The target is a nuclear transport factor 2 family protein from Novosphingobium: MIDDETELRQLLEKQRIWECLLRYTRGMDRLDRELTLSAYHDGAMEDHGAVIAPYDQFVDRVLEVHRRDDVATQHYMTNFWCEVDGDAAHAETYMFCYMVKPVAPDICAFGRTVDRLEKRDGRWGIVDRVSIKEGITHFEQVEAGGFFAMKPQSLAQAARDRSDASYRRPVIVARD

The starting binder is a nanobody, numbered sequentially along its chain rather than by an antibody scheme: EVQLVESGGGLVQAGGSLRLSCVASGINLYNHFLAWYRQPPGNERDWVATIAGGRPYYADSVKGRFTVSRDNAKNTLYLQMNSLEPEDTATYYCWDLIEIIWGQGTLVTVSS

A model of the two together, with the target as the first chain:
Amino acid sequence: MIDDETELRQLLEKQRIWECLLRYTRGMDRLDRELTLSAYHDGAMEDHGAVIAPYDQFVDRVLEVHRRDDVATQHYMTNFWCEVDGDAAHAETYMFCYMVKPVAPDICAFGRTVDRLEKRDGRWGIVDRVSIKEGITHFEQVEAGGFFAMKPQSLAQAARDRSDASYRRPVIVARD
Amino acid sequence: EVQLVESGGGLVQAGGSLRLSCVASGINLYNHFLAWYRQPPGNERDWVATIAGGRPYYADSVKGRFTVSRDNAKNTLYLQMNSLEPEDTATYYCWDLIEIIWGQGTLVTVSS
Repeated sequence: MIDDETELRQLLEKQRIWECLLRYTRGMDRLDRELTLSAYHDGAMEDHGAVIAPYDQFVDRVLEVHRRDDVATQHYMTNFWCEVDGDAAHAETYMFCYMVKPVAPDICAFGRTVDRLEKRDGRWGIVDRVSIKEGITHFEQVEAGGFFAMKPQSLAQAARDRSDASYRRPVIVARD
Repeated sequence: EVQLVESGGGLVQAGGSLRLSCVASGINLYNHFLAWYRQPPGNERDWVATIAGGRPYYADSVKGRFTVSRDNAKNTLYLQMNSLEPEDTATYYCWDLIEIIWGQGTLVTVSS
């Protein structure tokens, strides 16, 4: 029987691991190299099938593709499954990557990541990542009418750099 | 080992035609998103054509002149290029979005 203190520690470490994995997906979507790399430990390896590489080389390859080919990306993680054993952990997440293309169609790739993580100096990081591909589909873009209309002062315009509203602290909506 | 191998490039006069092939190994094309890109001398790679869900998509600069197609039995992606113009001169690459790999490229030179 696991006592409450041990169970609470497990929950805390799983939340920390989840937030570690979120730095990868947010970093990718904002083209934020530093944030993306912060999900990994030095020496980490990624197996993406045809590409098996050190984490930093892999990240640079993917960021360049997203910068060159996509107007926007959205990486969604779901179905987080995590097992923690001291300073070691394994996690599986499902991943949807929606890629908005400058010319139709938009693309959605989906699969899972299987991660081995270590806690080093109080910080969780990926040491080995396997990306398992399970499918790809496409979407025809539709004309949205005025759905995306923005006032000149709006912060709702997405940016894939640090000017994005998600980096503002505090984020403030103008009153008037 | 996953590989994409392009062929069919060469020298052709303006108004001519070429057919490029991209043979895939280590993957089945039906499960992958493949595209043709081209890199004109001294420039970045530009998207040319994609086949997705059996439907072809084209950059505006090649619409009506180029046709992308796929032969699943031969695991091959094709690009039929007609009415070639000097501006079509480039190295043409096959690209797999899922595996994040390029082929080696095949050079197309269109003389005026």

The site spans target helix residues from F58 to D69, strand residues including M99, I107, K133, I136 and H138, and loop residues such as H48, A50, P105 and E140. The binder's CDR3 reaches across the helix and strands, F33 in CDR1 rests on the strands, and CDR2 lies by target P105, H138 and E140. Nothing here was measured: all structures and effects on binding are computed predictions.

What happens when CDR2 takes A52->D and G53->S? The modelled interaction gets much weaker, and the starting design stays. Binder A52 rested against target H138, which G53 only brushed. D52 hydrogen-bonds to that histidine instead, while S53 makes no lasting contact. Farther off, binder I100, I101 and W102 lose their packing against target F58, A50 and R68, respectively. The new hydrogen bond may come at the price of a shift in how the nanobody sits.

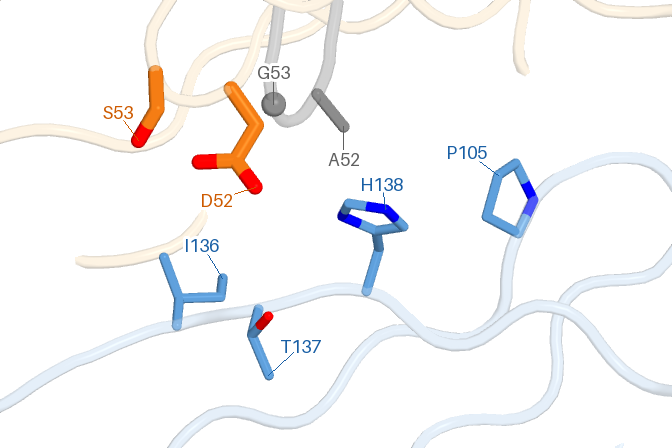
A52->D and G53->S near target P105, I136 and H138, with old side chains in gray, new ones in orange and target residues in blue. Only one of the repeated predictions is pictured each time, with dashes for its possible hydrogen bonds; a bond that most other predictions lack is treated as absent in the text.

How does the starting design respond to F33->G in CDR1 with L97->P in CDR3? The pair is predicted to weaken binding sharply and is dropped. Both original side chains lay on target I107 and I136, with L97 also reaching target M99. The mutant cannot be placed reliably, so its contacts are unknown. Glycine removes a nonpolar ring and proline constrains the backbone, and either could undermine the fit on this hydrophobic patch.

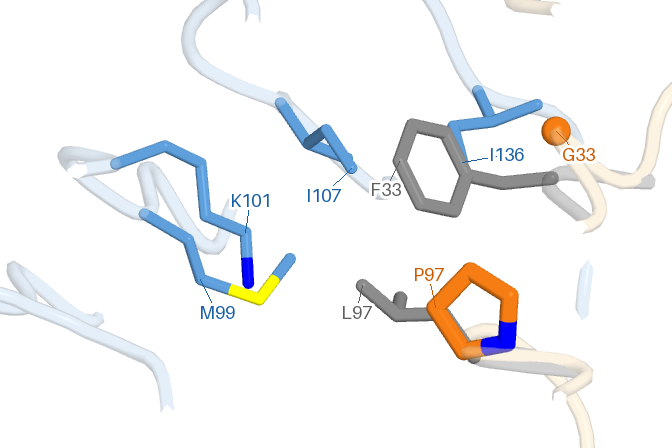
L97->P and F33->G beside target M99, I107 and I136.

What about A52->P and Y58->S, both in CDR2? The modelled interface improves, making this the best design so far, and both mutations carry forward. Binder P52 keeps the alanine's contact with target H138 and adds target P105. Binder Y58 had no consistent partner, and S58 only grazes target V103. Proline's compact ring may fill the space better or steady the loop, though the serine could also contribute.

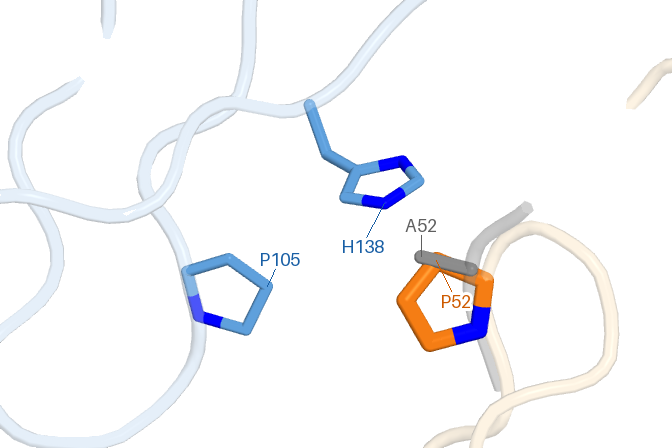
A52->P with target P105 and H138.

What do P52->L in CDR2 and E99->D in CDR3 do to this new design? The modelled interaction becomes far weaker, so neither is kept. Binder L52 still meets target H138 but trades P105 for I107. Binder D99 stays against target A50 and forms a salt bridge with K133, yet loses the glutamate's hydrogen bond to the A50 backbone, presumably because it is shorter. Binder I98 gains a backbone hydrogen bond to target K133, but these additions evidently do not compensate.

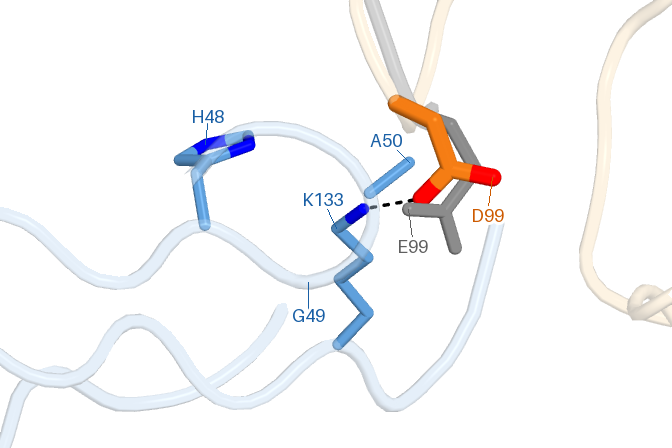
E99->D among target H48, G49, A50 and K133.

How do F33->I in CDR1 and I98->L and I100->L in CDR3 fare together? They are predicted to strengthen binding, and all three join the best design so far. Binder I33 covers target I107 and I136 as the phenylalanine did, and L98 keeps target K133 and I136. Binder L100 retains target H48 and its backbone hydrogen bond to R61, but now leans on target F58 instead of R61. A better match of nonpolar shapes is plausible, although no single mutation can take the credit.

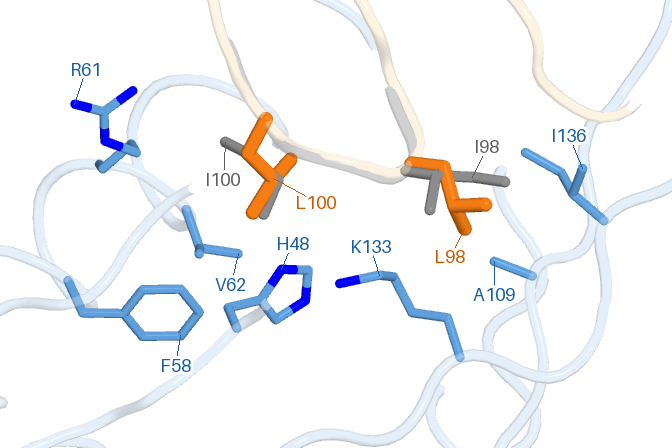
I100->L and I98->L with target H48, F58, R61, K133 and I136.

What follows from P52->L and R55->Y in CDR2, plus L98->F in CDR3? The modelled interface deteriorates badly, and the step is discarded. Binder Y55 has no charge to sustain the arginine's salt bridge with target E140, and finds no other stable partner. Binder L52 adds target P105 to its H138 contact and F98 spreads onto target G135, but binder L97 loses target M99. The larger side chains may be nudging their neighbors out of position.

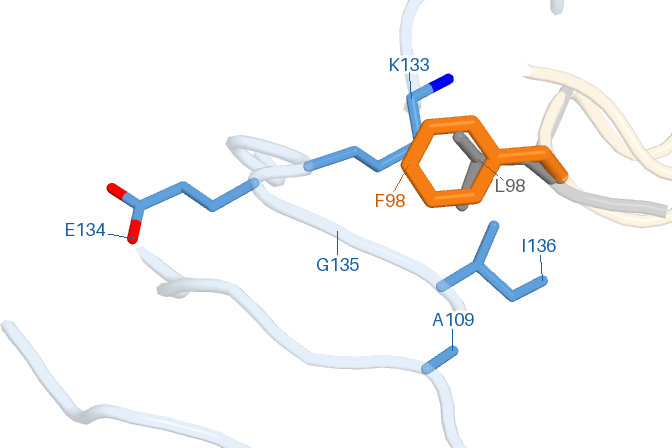
L98->F beside target K133, G135 and I136.

Where do Y57->H in CDR2 and L100->Y in CDR3 lead? They are predicted to weaken binding greatly, leaving the best design so far unchanged. Binder Y57 lay across target A104 and P105, whereas the smaller histidine reaches only P105. Binder Y100 keeps target H48 and the backbone bond to R61 but exchanges F58 for V62, and binder L97 again loses target M99. The tyrosine may be too long to sit where leucine does.

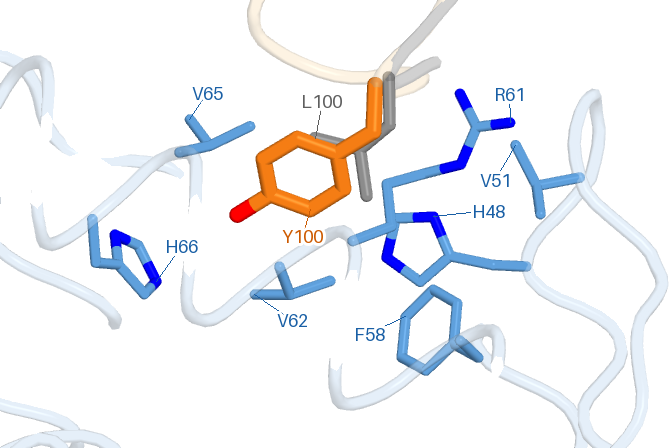
L100->Y among target H48, F58, R61 and V62.

What is the effect of S58->P in CDR2 with L98->G in CDR3? The modelled interaction gets weaker, and both are set aside. Binder P58 gives up the serine's faint touch on target V103. Binder G98 only skims target H48, K133 and I136, where leucine sat firmly against the latter two. Losing that side chain seems the likelier cost, since it leaves a nonpolar surface less covered.

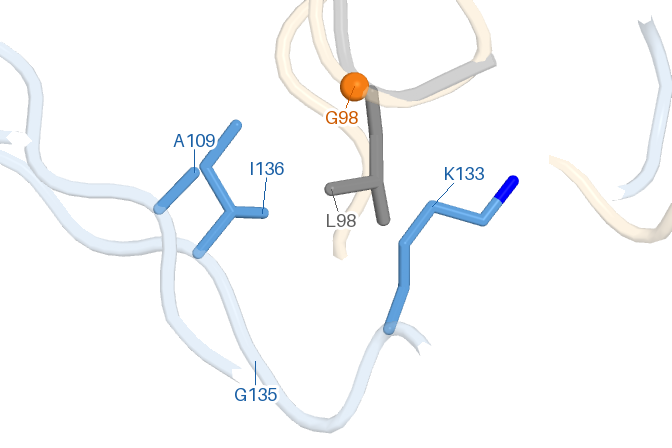
L98->G near target A109, K133 and I136.

How does P52->L in CDR2 combine with L98->M and L100->Y in CDR3? The modelled interface deteriorates sharply, so nothing carries forward. Binder L52 now reaches target P105 and I107 as well as H138, and M98 keeps the leucine's partners. Binder Y100 again swaps target F58 for V62, this time also hydrogen-bonding to target H66. At target R68, binder E44 takes over from W102. The contacts alone do not explain so large a drop.

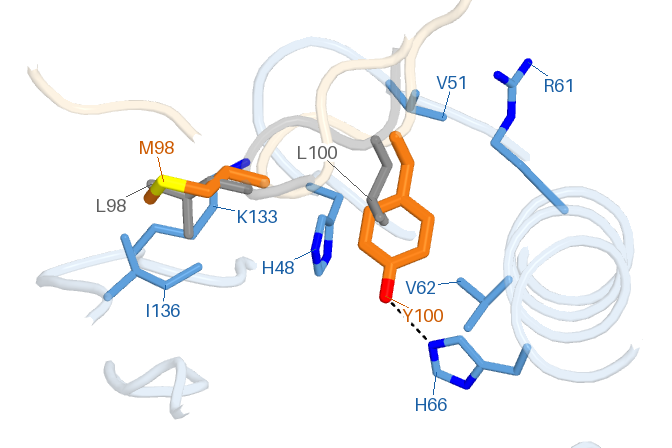
L100->Y and L98->M with target H48, V62, H66, K133 and I136.

What if the mutations all fall in CDR3, as L98->M, E99->D and L100->Y? Predicted binding is much weaker, and the set is dropped. Binder M98 adds a backbone hydrogen bond to target K133. Binder D99 preserves the salt bridge to that lysine, which E99 also makes in the best design so far, but again loses the bond to the target A50 backbone. Binder Y100 leaves target F58 for R61, V62 and V65. Which partners the loop holds may matter more than how much surface it touches.

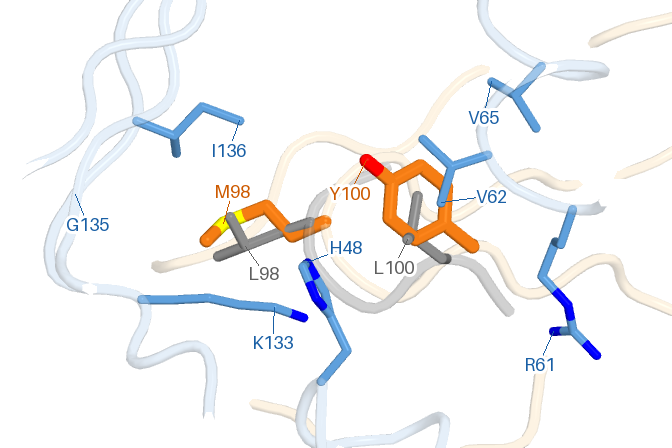
L100->Y and L98->M alongside target R61, V62, V65, K133 and I136.

What comes of P52->L and Y57->Q in CDR2 with L98->A in CDR3? A large weakening of binding is predicted, and none is kept. No trustworthy arrangement of the complex emerges, so the new contacts cannot be read. The original residues met target H138, the A104 and P105 loop, and K133 and I136, respectively. Disturbing all these patches at once may leave too little to anchor the binder.

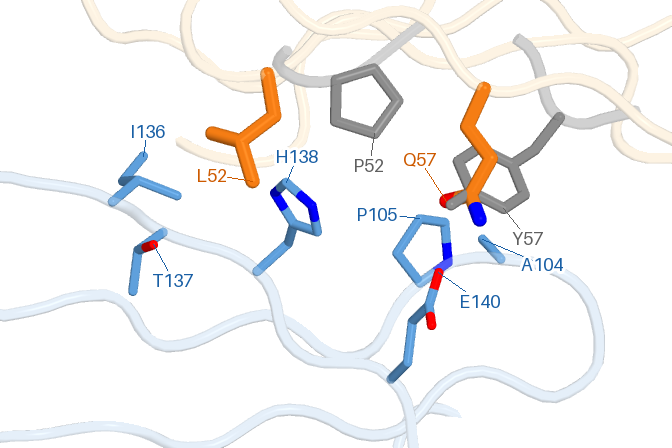
P52->L and Y57->Q near target A104, P105 and H138.

And G53->P in CDR2, with L100->I restoring the original CDR3 residue? The modelled interface deteriorates, so glycine and leucine stay. Binder P53 loses the glycine's light contact with target H138, and I100 rests on target R61 in place of F58. Target R68 loses binder W102 and finds binder R45 nearby, an unfavorable pairing of positive charges. The result fits a preference for leucine at 100, though the proline could be responsible.

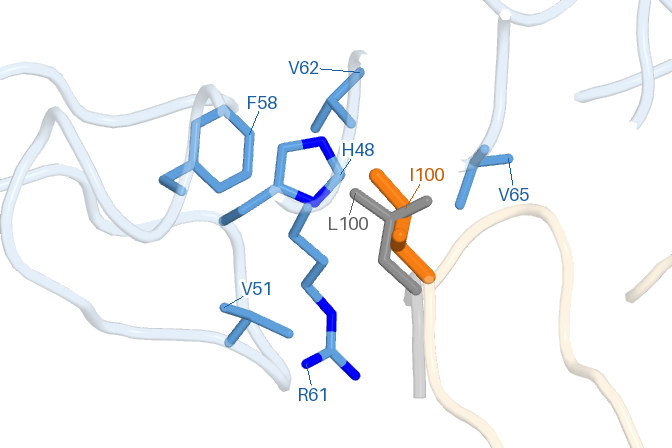
L100->I among target H48, F58 and R61.

What do S58->N in CDR2 and L98->K in CDR3 bring? The modelled interaction gets far weaker, and the step is not retained. Both keep their predecessors' contacts. Binder E44 even gains a salt bridge with target R67, and binder Y57 a hydrogen bond to target E140. Charge offers a possible explanation: binder K98 puts a positive group near target K133 and nonpolar I136.

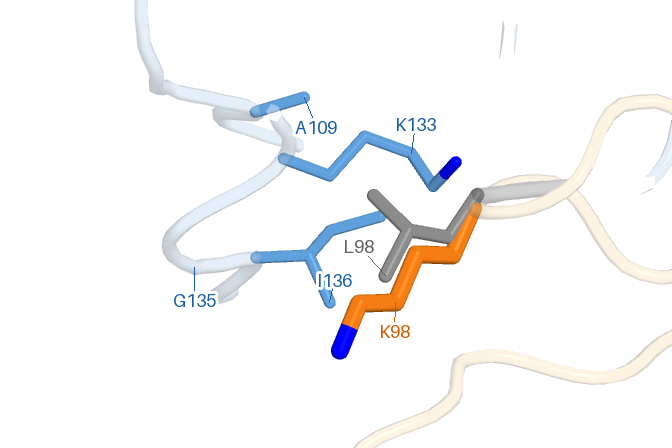
L98->K beside target K133, G135 and I136.

How does CDR2 respond to R55->E and Y57->F? These mutations are predicted to weaken binding and are left behind. Binder F57 covers target A104 and P105 just as tyrosine did. Binder E55, however, loses the salt bridge to target E140 and gains nothing lasting. As with the earlier tyrosine at 55, the missing positive charge is the natural suspect.

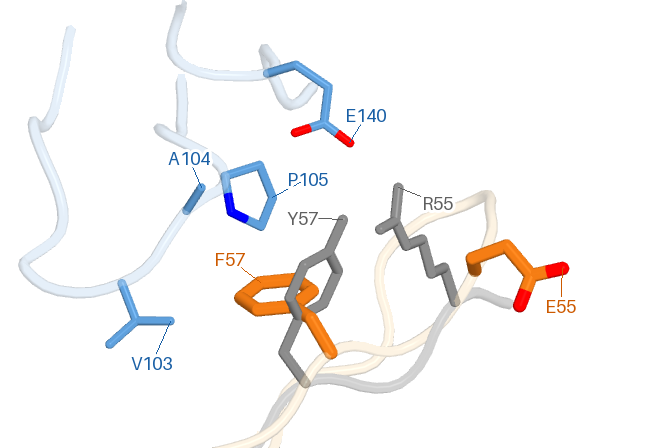
Y57->F and R55->E with target A104, P105 and E140.

What happens with G53->N in CDR2 and L100->W in CDR3? The modelled interaction gets weaker, and neither is adopted. Binder N53 brushes target H138 much as glycine did. Binder W100 keeps all the leucine's partners and adds target V62, while L98 gains a backbone bond to target K133. But binder I33 loses target I107 and binder L97 loses target M99, suggesting that the bulky ring is accommodated at the expense of packing on the strands.

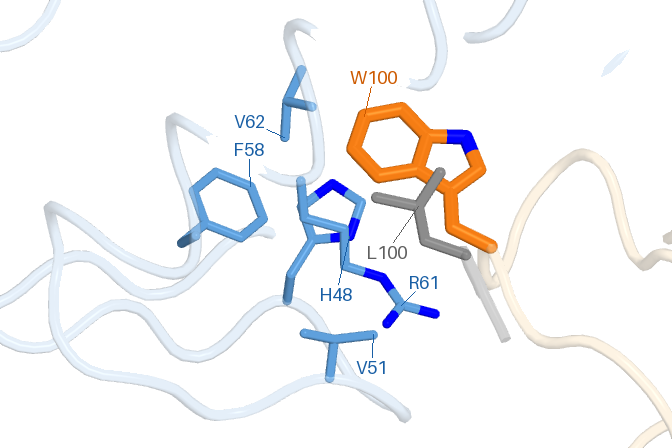
L100->W among target H48, F58, R61 and V62.

The best design overall comes from the fifth step and carries F33->I, A52->P, Y58->S, I98->L and I100->L. It is predicted to bind more strongly than the starting nanobody, with moderate confidence in the modelled interface: EVQLVESGGGLVQAGGSLRLSCVASGINLYNHILAWYRQPPGNERDWVATIPGGRPYSADSVKGRFTVSRDNAKNTLYLQMNSLEPEDTATYYCWDLLELIWGQGTLVTVSS

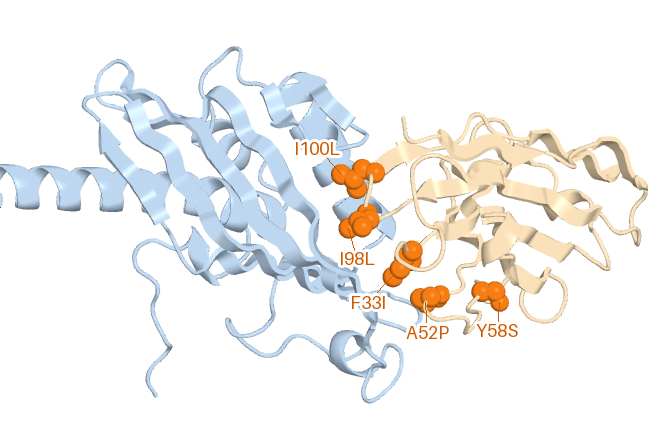
The whole final complex, with the target in pale blue, the binder in pale orange and side chains that differ from the start as orange spheres.

For this target, the predictions favor medium-sized aliphatic side chains at the core: binder I33 and L97 over the patch formed by target M99, I107 and I136, L98 against target K133 and I136, and L100 against target H48 and F58. Binder 99 is best served by glutamate, which reaches both target K133 and the A50 backbone. In CDR2, they favor a compact proline at 52 by target H138, glycine at 53, a positive charge at 55 facing target E140, and an aromatic ring at 57 over target A104 and P105. Binder Y37, W47, W95 and W102 support the interface at target D69, V103, V65 and R68, respectively, but were never varied.

The predictions argue against stripping the side chains at 33 and 98, adding a positive charge at 98, shortening E99, removing the charge of R55, or placing leucine at 52 or a large aromatic at 100. Because every step combined mutations, these preferences are inferences. Across the run, an extra hydrogen bond or wider contact often accompanies weaker predicted binding, so preserving the existing fit appears to matter more than adding to it.